# A nanobody on the helical face of a sulfurtransferase

Our surface is a patch of helices and a connecting loop on a sulfurtransferase from Pseudomonadota. It exposes tryptophans, a phenylalanine and a proline among acidic side chains and arginines, and the binder that covers it is a nanobody.

Here is the target: MVPGRGRGVETVSDESSQLYVAGEPISLDAEGFLVDREHWFPEVAEALADRDGVQLGEDHWWLIEFVRDHHARYGNPPLMRVVVAEYRKRRPDSRGSRDLYRLFPDGPVREACRYGGLPKPDWCI

And here is the starting nanobody: EVQLQESGGGLVQAGGSLRLSCAASGRISRFLYMGWFRQAPGKEREFVAEIGVLAGDTYYADSVKGRFTISRDNAKNTVYLQMNSLKPEDTAVYYCAAARWTPGEYDYWGQGTQVTVSS

Computed backbone of the complex, before any changes:
Amino acid sequence: MVPGRGRGVETVSDESSQLYVAGEPISLDAEGFLVDREHWFPEVAEALADRDGVQLGEDHWWLIEFVRDHHARYGNPPLMRVVVAEYRKRRPDSRGSRDLYRLFPDGPVREACRYGGLPKPDWCI
Amino acid sequence: EVQLQESGGGLVQAGGSLRLSCAASGRISRFLYMGWFRQAPGKEREFVAEIGVLAGDTYYADSVKGRFTISRDNAKNTVYLQMNSLKPEDTAVYYCAAARWTPGEYDYWGQGTQVTVSS
């Protein structure tokens, strides 16, 4: 319920911030994760990626959707080796984790969870 | 308010083809998944096809694999169902559905379009 401020986002590295997406206030923690996961919708992912200079393509969306589905089913993020195995089914000539880190330099599972409105993975600081 | 509008239904002879369209409109029209369901008289609604609108992956019911193709045009916020080699058992009202969060959890539904396949 906290209203937004300024021109959509006011961000300080060690404070919570607001992001406005399609007129909806989205609260973020200091690391850029959603505080309230039920406020997520696809444009939120695009807005977060835009702040990072990342253009979300089909492979980005695949992983974002994969981690969201995994979380809905099991309550946790998938292991990286599971992600790599599933990604190779989609892209058989993939170089595995290297291609995933090219898509998400700060960590494929971590960033897919962040863009997907999910909690930060426990094993990913 | 989100609205899904189906079109392209009609009467066709067995072996023929139809192409259904589903245009999404409204204030927030971006979805993760869109799909087609169908319901014949006296039967439960059944899954036909689904596409990850953003990721591009597709899934089909076994009964339509190889005959139906789901596709998308993101610039038009529209998904299509190309239905080839139609059979009388494909006769049904076809519904478009959309999900913002999770596949299989469709939040929005169209009003439906009738497809009738004559033998």

We number each chain sequentially, without an antibody numbering scheme. Every structure, and every gain or loss, is computed rather than measured. All substitutions are in the binder, and each mutant is built on and compared with the running best, initially the starting design.

## The loops over the aromatic residues

We begin with L32->Y in CDR1 and L54->H in CDR2, and the predicted effect is negative. The binder's L32 lies against target W40, P42 and E65, while its L54 rests on target W61. With polar aromatics replacing both leucines, the mutant cannot be placed reliably, so we keep the starting design.

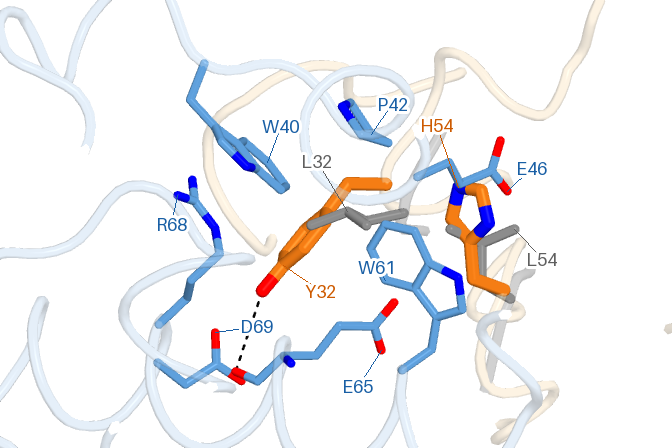
Here are L32->Y and L54->H, with old side chains gray, new ones orange, and target residues, including W40, W61 and E65, blue. Each close-up shows one of several predicted models, with close polar atoms joined by dashes; the discussion ignores those that don't recur across predictions.

At the same positions, L32->F with L54->V is expected to hurt. Both side chains stay hydrophobic, so shape may matter beside target W40 and W61. The binding geometry is too uncertain to confirm that.

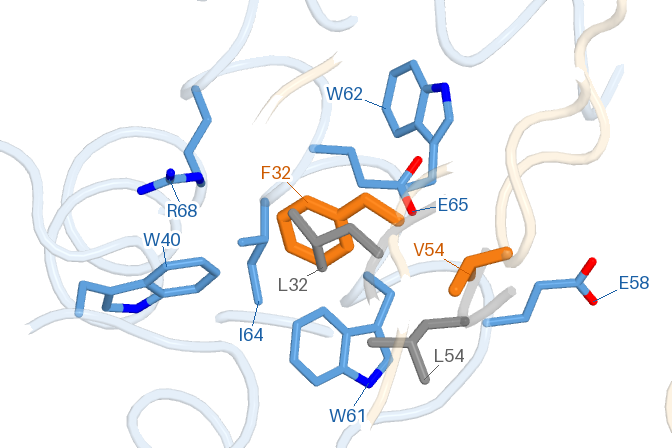
L32->F and L54->V appear with target W40, W61 and E65.

Within CDR2, A55->H with D57->F is predicted to be damaging. The binder's A55 nestles against target W61 and W62 and makes a backbone hydrogen bond to target R90, with which binder D57 forms a salt bridge. Phenylalanine cannot supply that charge, though the new contacts are unresolved.

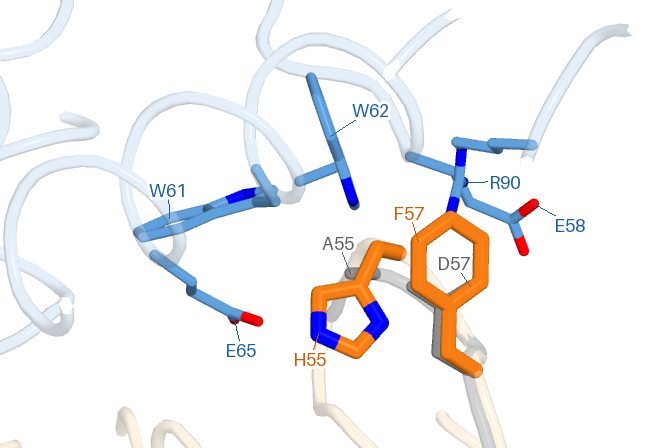
A55->H and D57->F are laid onto the earlier pose near target W61, W62 and R90.

Combine L32->Q with A55->N, and the predicted effect is negative. Polar amides replace nonpolar side chains that lean on the target's tryptophans. Poorer packing is plausible, but we have no dependable structure to inspect.

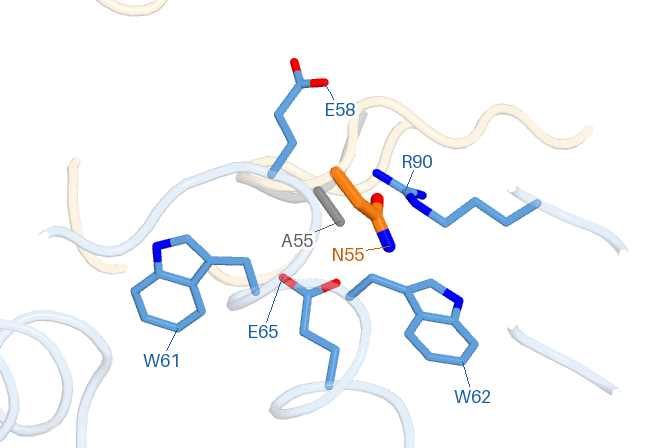
A55->N is superimposed on the earlier pose beside target W61, W62 and R90.

L32->F together with R100->V in CDR3 is expected to hurt. The binder's R100 lies along target F41 and P42 and pairs with target E43. Valine has neither the reach nor the charge for that role, although where this mutant sits is unclear.

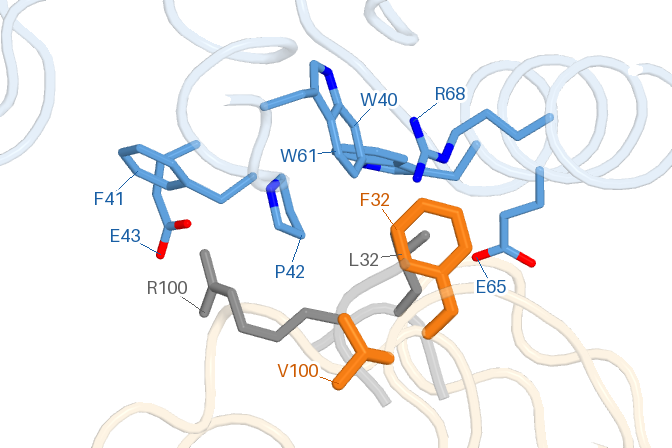
L32->F and R100->V are shown with target W40, F41, P42 and E43.

Next, F31->W in CDR1 with L54->P is predicted to be damaging. The binder's F31 only grazes target P42, whereas L54 covers target W61. Proline might distort CDR2, but no trustworthy pose emerges, and the starting design remains the running best.

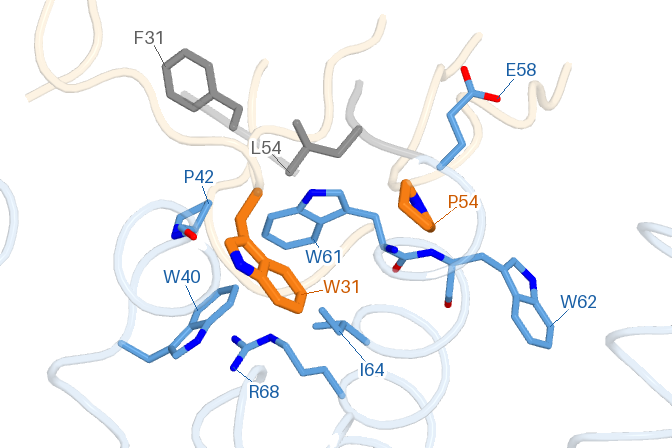
F31->W and L54->P are overlaid on the earlier pose near target P42 and W61.

## Around target E65 and the W40 loop

Now take G52->S in CDR2 with W101->K in CDR3: the predicted effect is strongly positive. Where glycine has no steady contact, serine hydrogen-bonds to target E65. The tryptophan lies against target W40 and F41; lysine keeps W40 and the backbone hydrogen bond to target R68, and adds a hydrogen bond to the backbone of target E38.

Elsewhere, binder R30 moves its salt bridge from target E46 to E43, and binder D57 settles against target R90. Target E65 loses its packing with L32 and its hydrogen bond with Y33. The new polar contacts may outweigh these losses, though we cannot credit either substitution alone. We carry both forward.

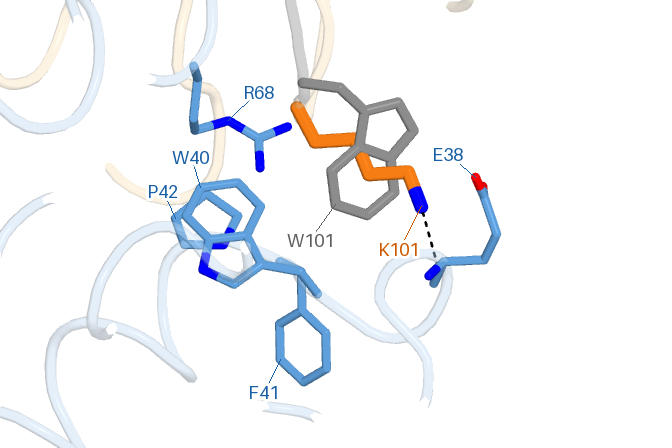
W101->K is drawn with target E38, W40, F41 and R68.

Y33->N in CDR1 with L54->R is expected to help. Asparagine largely gives up the tyrosine's contact with target E65. Arginine preserves the leucine's packing on target W61 and reaches target E46 for a salt bridge, suggesting that a long stem with a positive tip suits this spot.

Binder L32 regains target E65, and binder P103 meets target D69. The salt bridges from binder R30 and framework R72 to target E43 and E58, respectively, disappear, as does K101's contact with target W40. This mutant becomes the running best.

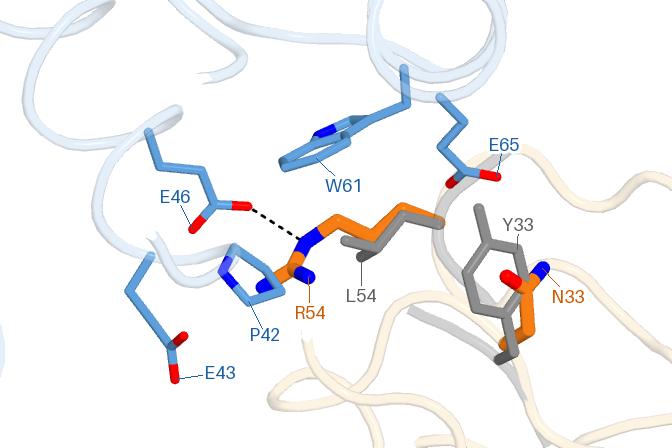
L54->R and Y33->N appear among target E46, W61 and E65.

L32->H with R100->Y is predicted to be severely damaging. Leucine here touches target W40, P42, W61 and E65, while histidine merely brushes E65. Tyrosine loses the arginine's hold on target F41 and E43. The binder shifts, its R54 trades target E46 for E65, and the hydrogen bonds from S52 to target E65 and from K101 to target E38 break. The original pair probably helps position the loops, and we retain it.

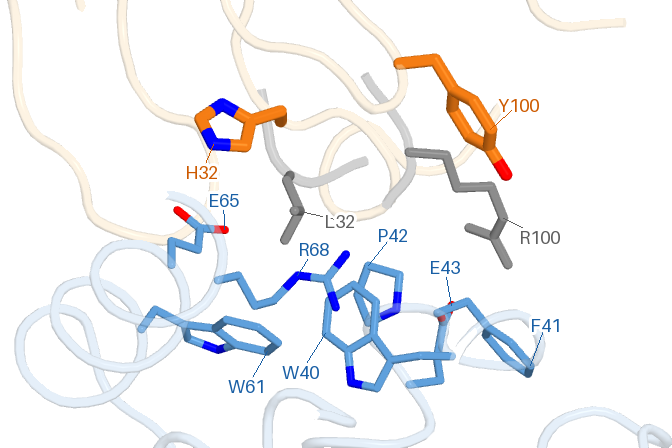
L32->H and R100->Y are pictured with target F41, P42, E43 and E65.

For D57->M with K101->D, the predicted effect is negative. Methionine leaves target R90 to lie on target W62 and E65. Aspartate touches target W40 and keeps the backbone bond to R68, but loses the bond to E38. Binder R100 also loses its salt bridge. The added packing apparently fails to repay the polar losses, so we keep neither substitution.

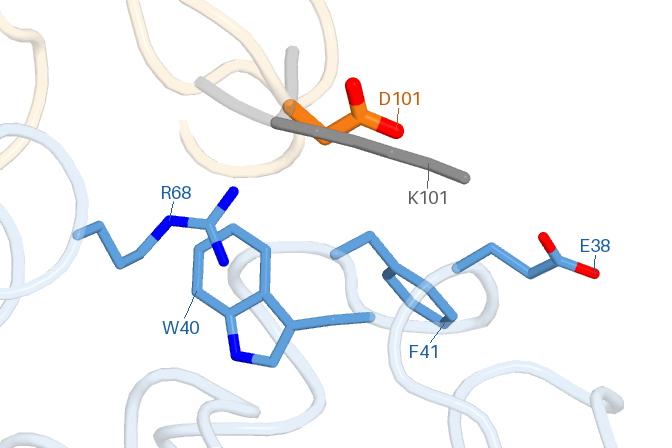
K101->D is shown beside target E38, W40, F41 and R68.

## Along the helix from target W61 to D69

L32->N with A55->T is expected to hurt badly. Asparagine removes the leucine's broad nonpolar surface, and threonine brings a branch where alanine fits against target W61 and W62. Either could disturb packing, but the modelled complex is too uncertain to say.

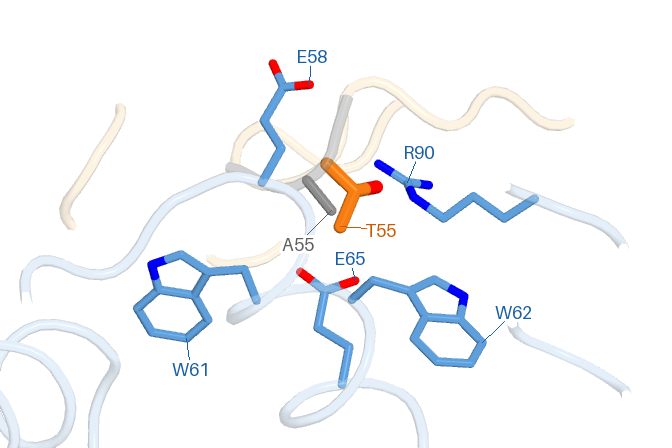
A55->T appears with target W61, W62, E65 and R90.

R30->K in CDR1 with P103->R in CDR3 is predicted to be advantageous. At binder position 30, old and new side chains alike only skim target P42 and E43. Proline 103 rests on target E65, R68 and D69, and arginine exchanges that packing for a salt bridge with D69. Binder R72 also recovers its bridge to target E58. Better charge pairing is a likely reason, though the substitutions are not tested separately. Both enter the running best.

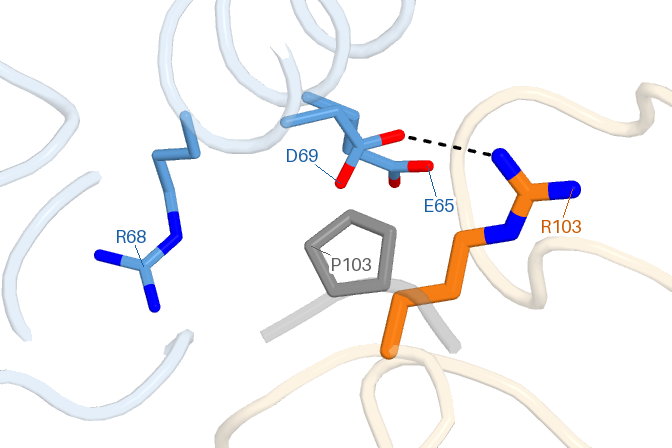
P103->R is drawn beside target E65, R68 and D69.

With L32->N and the CDR3 substitution T102->E, the predicted effect is strongly negative. Glutamate turns a glancing contact with target R68 into a salt bridge. However, asparagine loses most of the leucine's packing on target P42 and E65, binder K101 loses its bond to target R68, and binder R103 parts from target D69. A new salt bridge can come with larger losses around it.

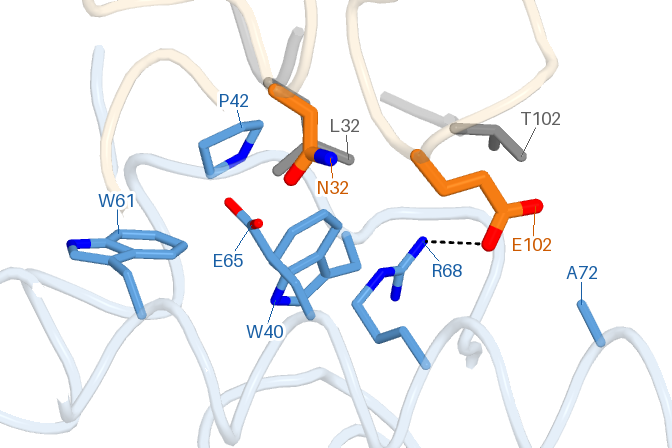
L32->N and T102->E are shown with target P42, E65 and R68.

## CDR2 and its neighbors at target W61, W62 and R90

L32->K with A55->N is predicted to be very damaging. Lysine abandons target P42 and E65 for a salt bridge with D69, while asparagine keeps the alanine's contacts and hydrogen-bonds to target E65. The binder moves: S52 loses target E65, R54 switches from target E46 to E65, and R100 leaves target F41. Even on an acidic surface, the placement of a positive charge seems to matter.

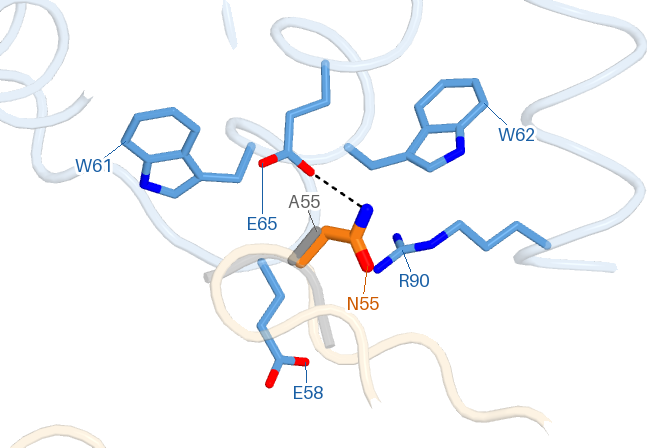
A55->N is pictured among target W61, W62, E65 and R90.

S52->D with A55->P is expected to hurt greatly. Aspartate loses the serine's hydrogen bond to target E65 and may be repelled by it. Proline retains the alanine's contacts and also touches that glutamate, but binder L32 loses it, and binder R100 lets go of target F41 and E43.

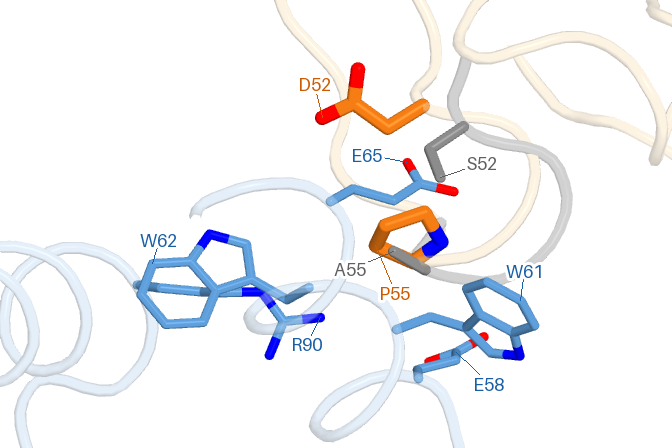
A55->P and S52->D appear near target W61, W62 and E65.

For F31->Y with A55->K, the predicted effect is sharply negative. Tyrosine loses a faint contact with target P42, and binder D57 stops packing against target R90. Yet lysine keeps the alanine's contacts and adds packing and a salt bridge with target E65. The contacts alone do not explain so large a drop.

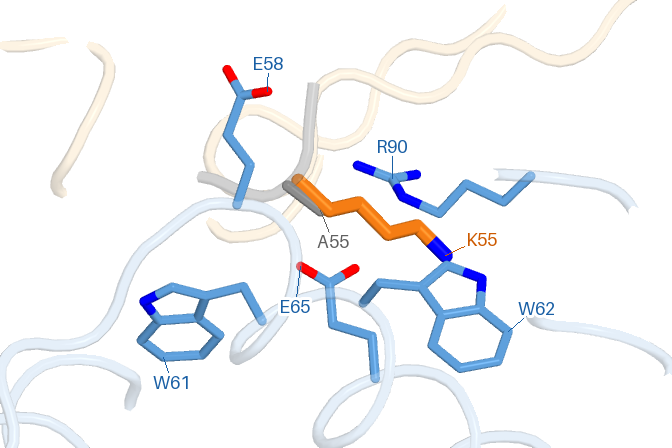
A55->K is drawn with target W61, W62, E65 and R90.

A55->V with R100->M is predicted to be highly damaging. Valine keeps the target tryptophans and adds E65, but loses the backbone bond to R90. Methionine gives up target F41 and E43 and scarcely reaches P42. Binder D57's packing and R72's salt bridge also go. Lost polar contacts may account for this, and the running best stands.

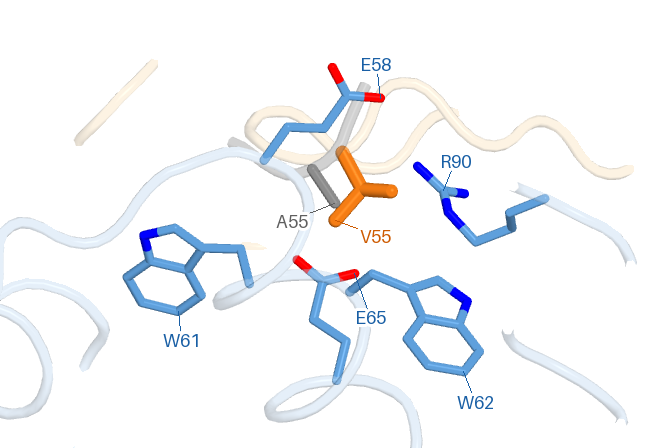
A55->V is shown beside target W61, W62, E65 and R90.

## The whole interface

The best design overall carries R30->K, Y33->N, G52->S, L54->R, W101->K and P103->R. It is predicted to be far better than the start, with a confidently modelled interface.

Its sequence is: EVQLQESGGGLVQAGGSLRLSCAASGRISKFLNMGWFRQAPGKEREFVAEISVRAGDTYYADSVKGRFTISRDNAKNTVYLQMNSLKPEDTAVYYCAAARKTRGEYDYWGQGTQVTVSS

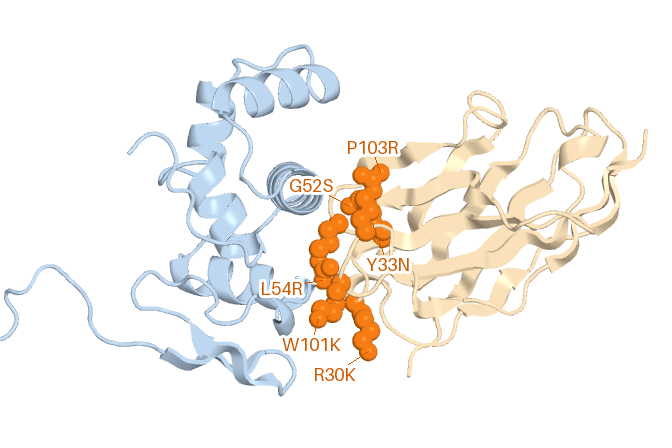
The final complex has the target in pale blue, the binder in pale orange, and side chains that differ from the start as orange spheres.

So what does this target want? Because substitutions come in pairs, our reading of each position is an inference. The predictions favor long, positive binder side chains facing the target's acids: R54 to E46, R72 to E58, R100 to E43 and R103 to D69. Binder R54 and R100 also lie against target W61 and F41, respectively, so their stems appear useful too. The favored polar partners include binder K101 for the backbone of target E38, a small hydrogen-bond donor at 52 for target E65, and aspartate at 57 for target R90.

Among these, the predictions favor keeping leucine at binder position 32, against target P42 and E65, and alanine at 55, against target W61 and W62. Every mutant that replaces either fares worse, even when it gains a salt bridge. They also argue against removing the binder's charges at 57 or 100, and against introducing acids at 52, 101 or 102.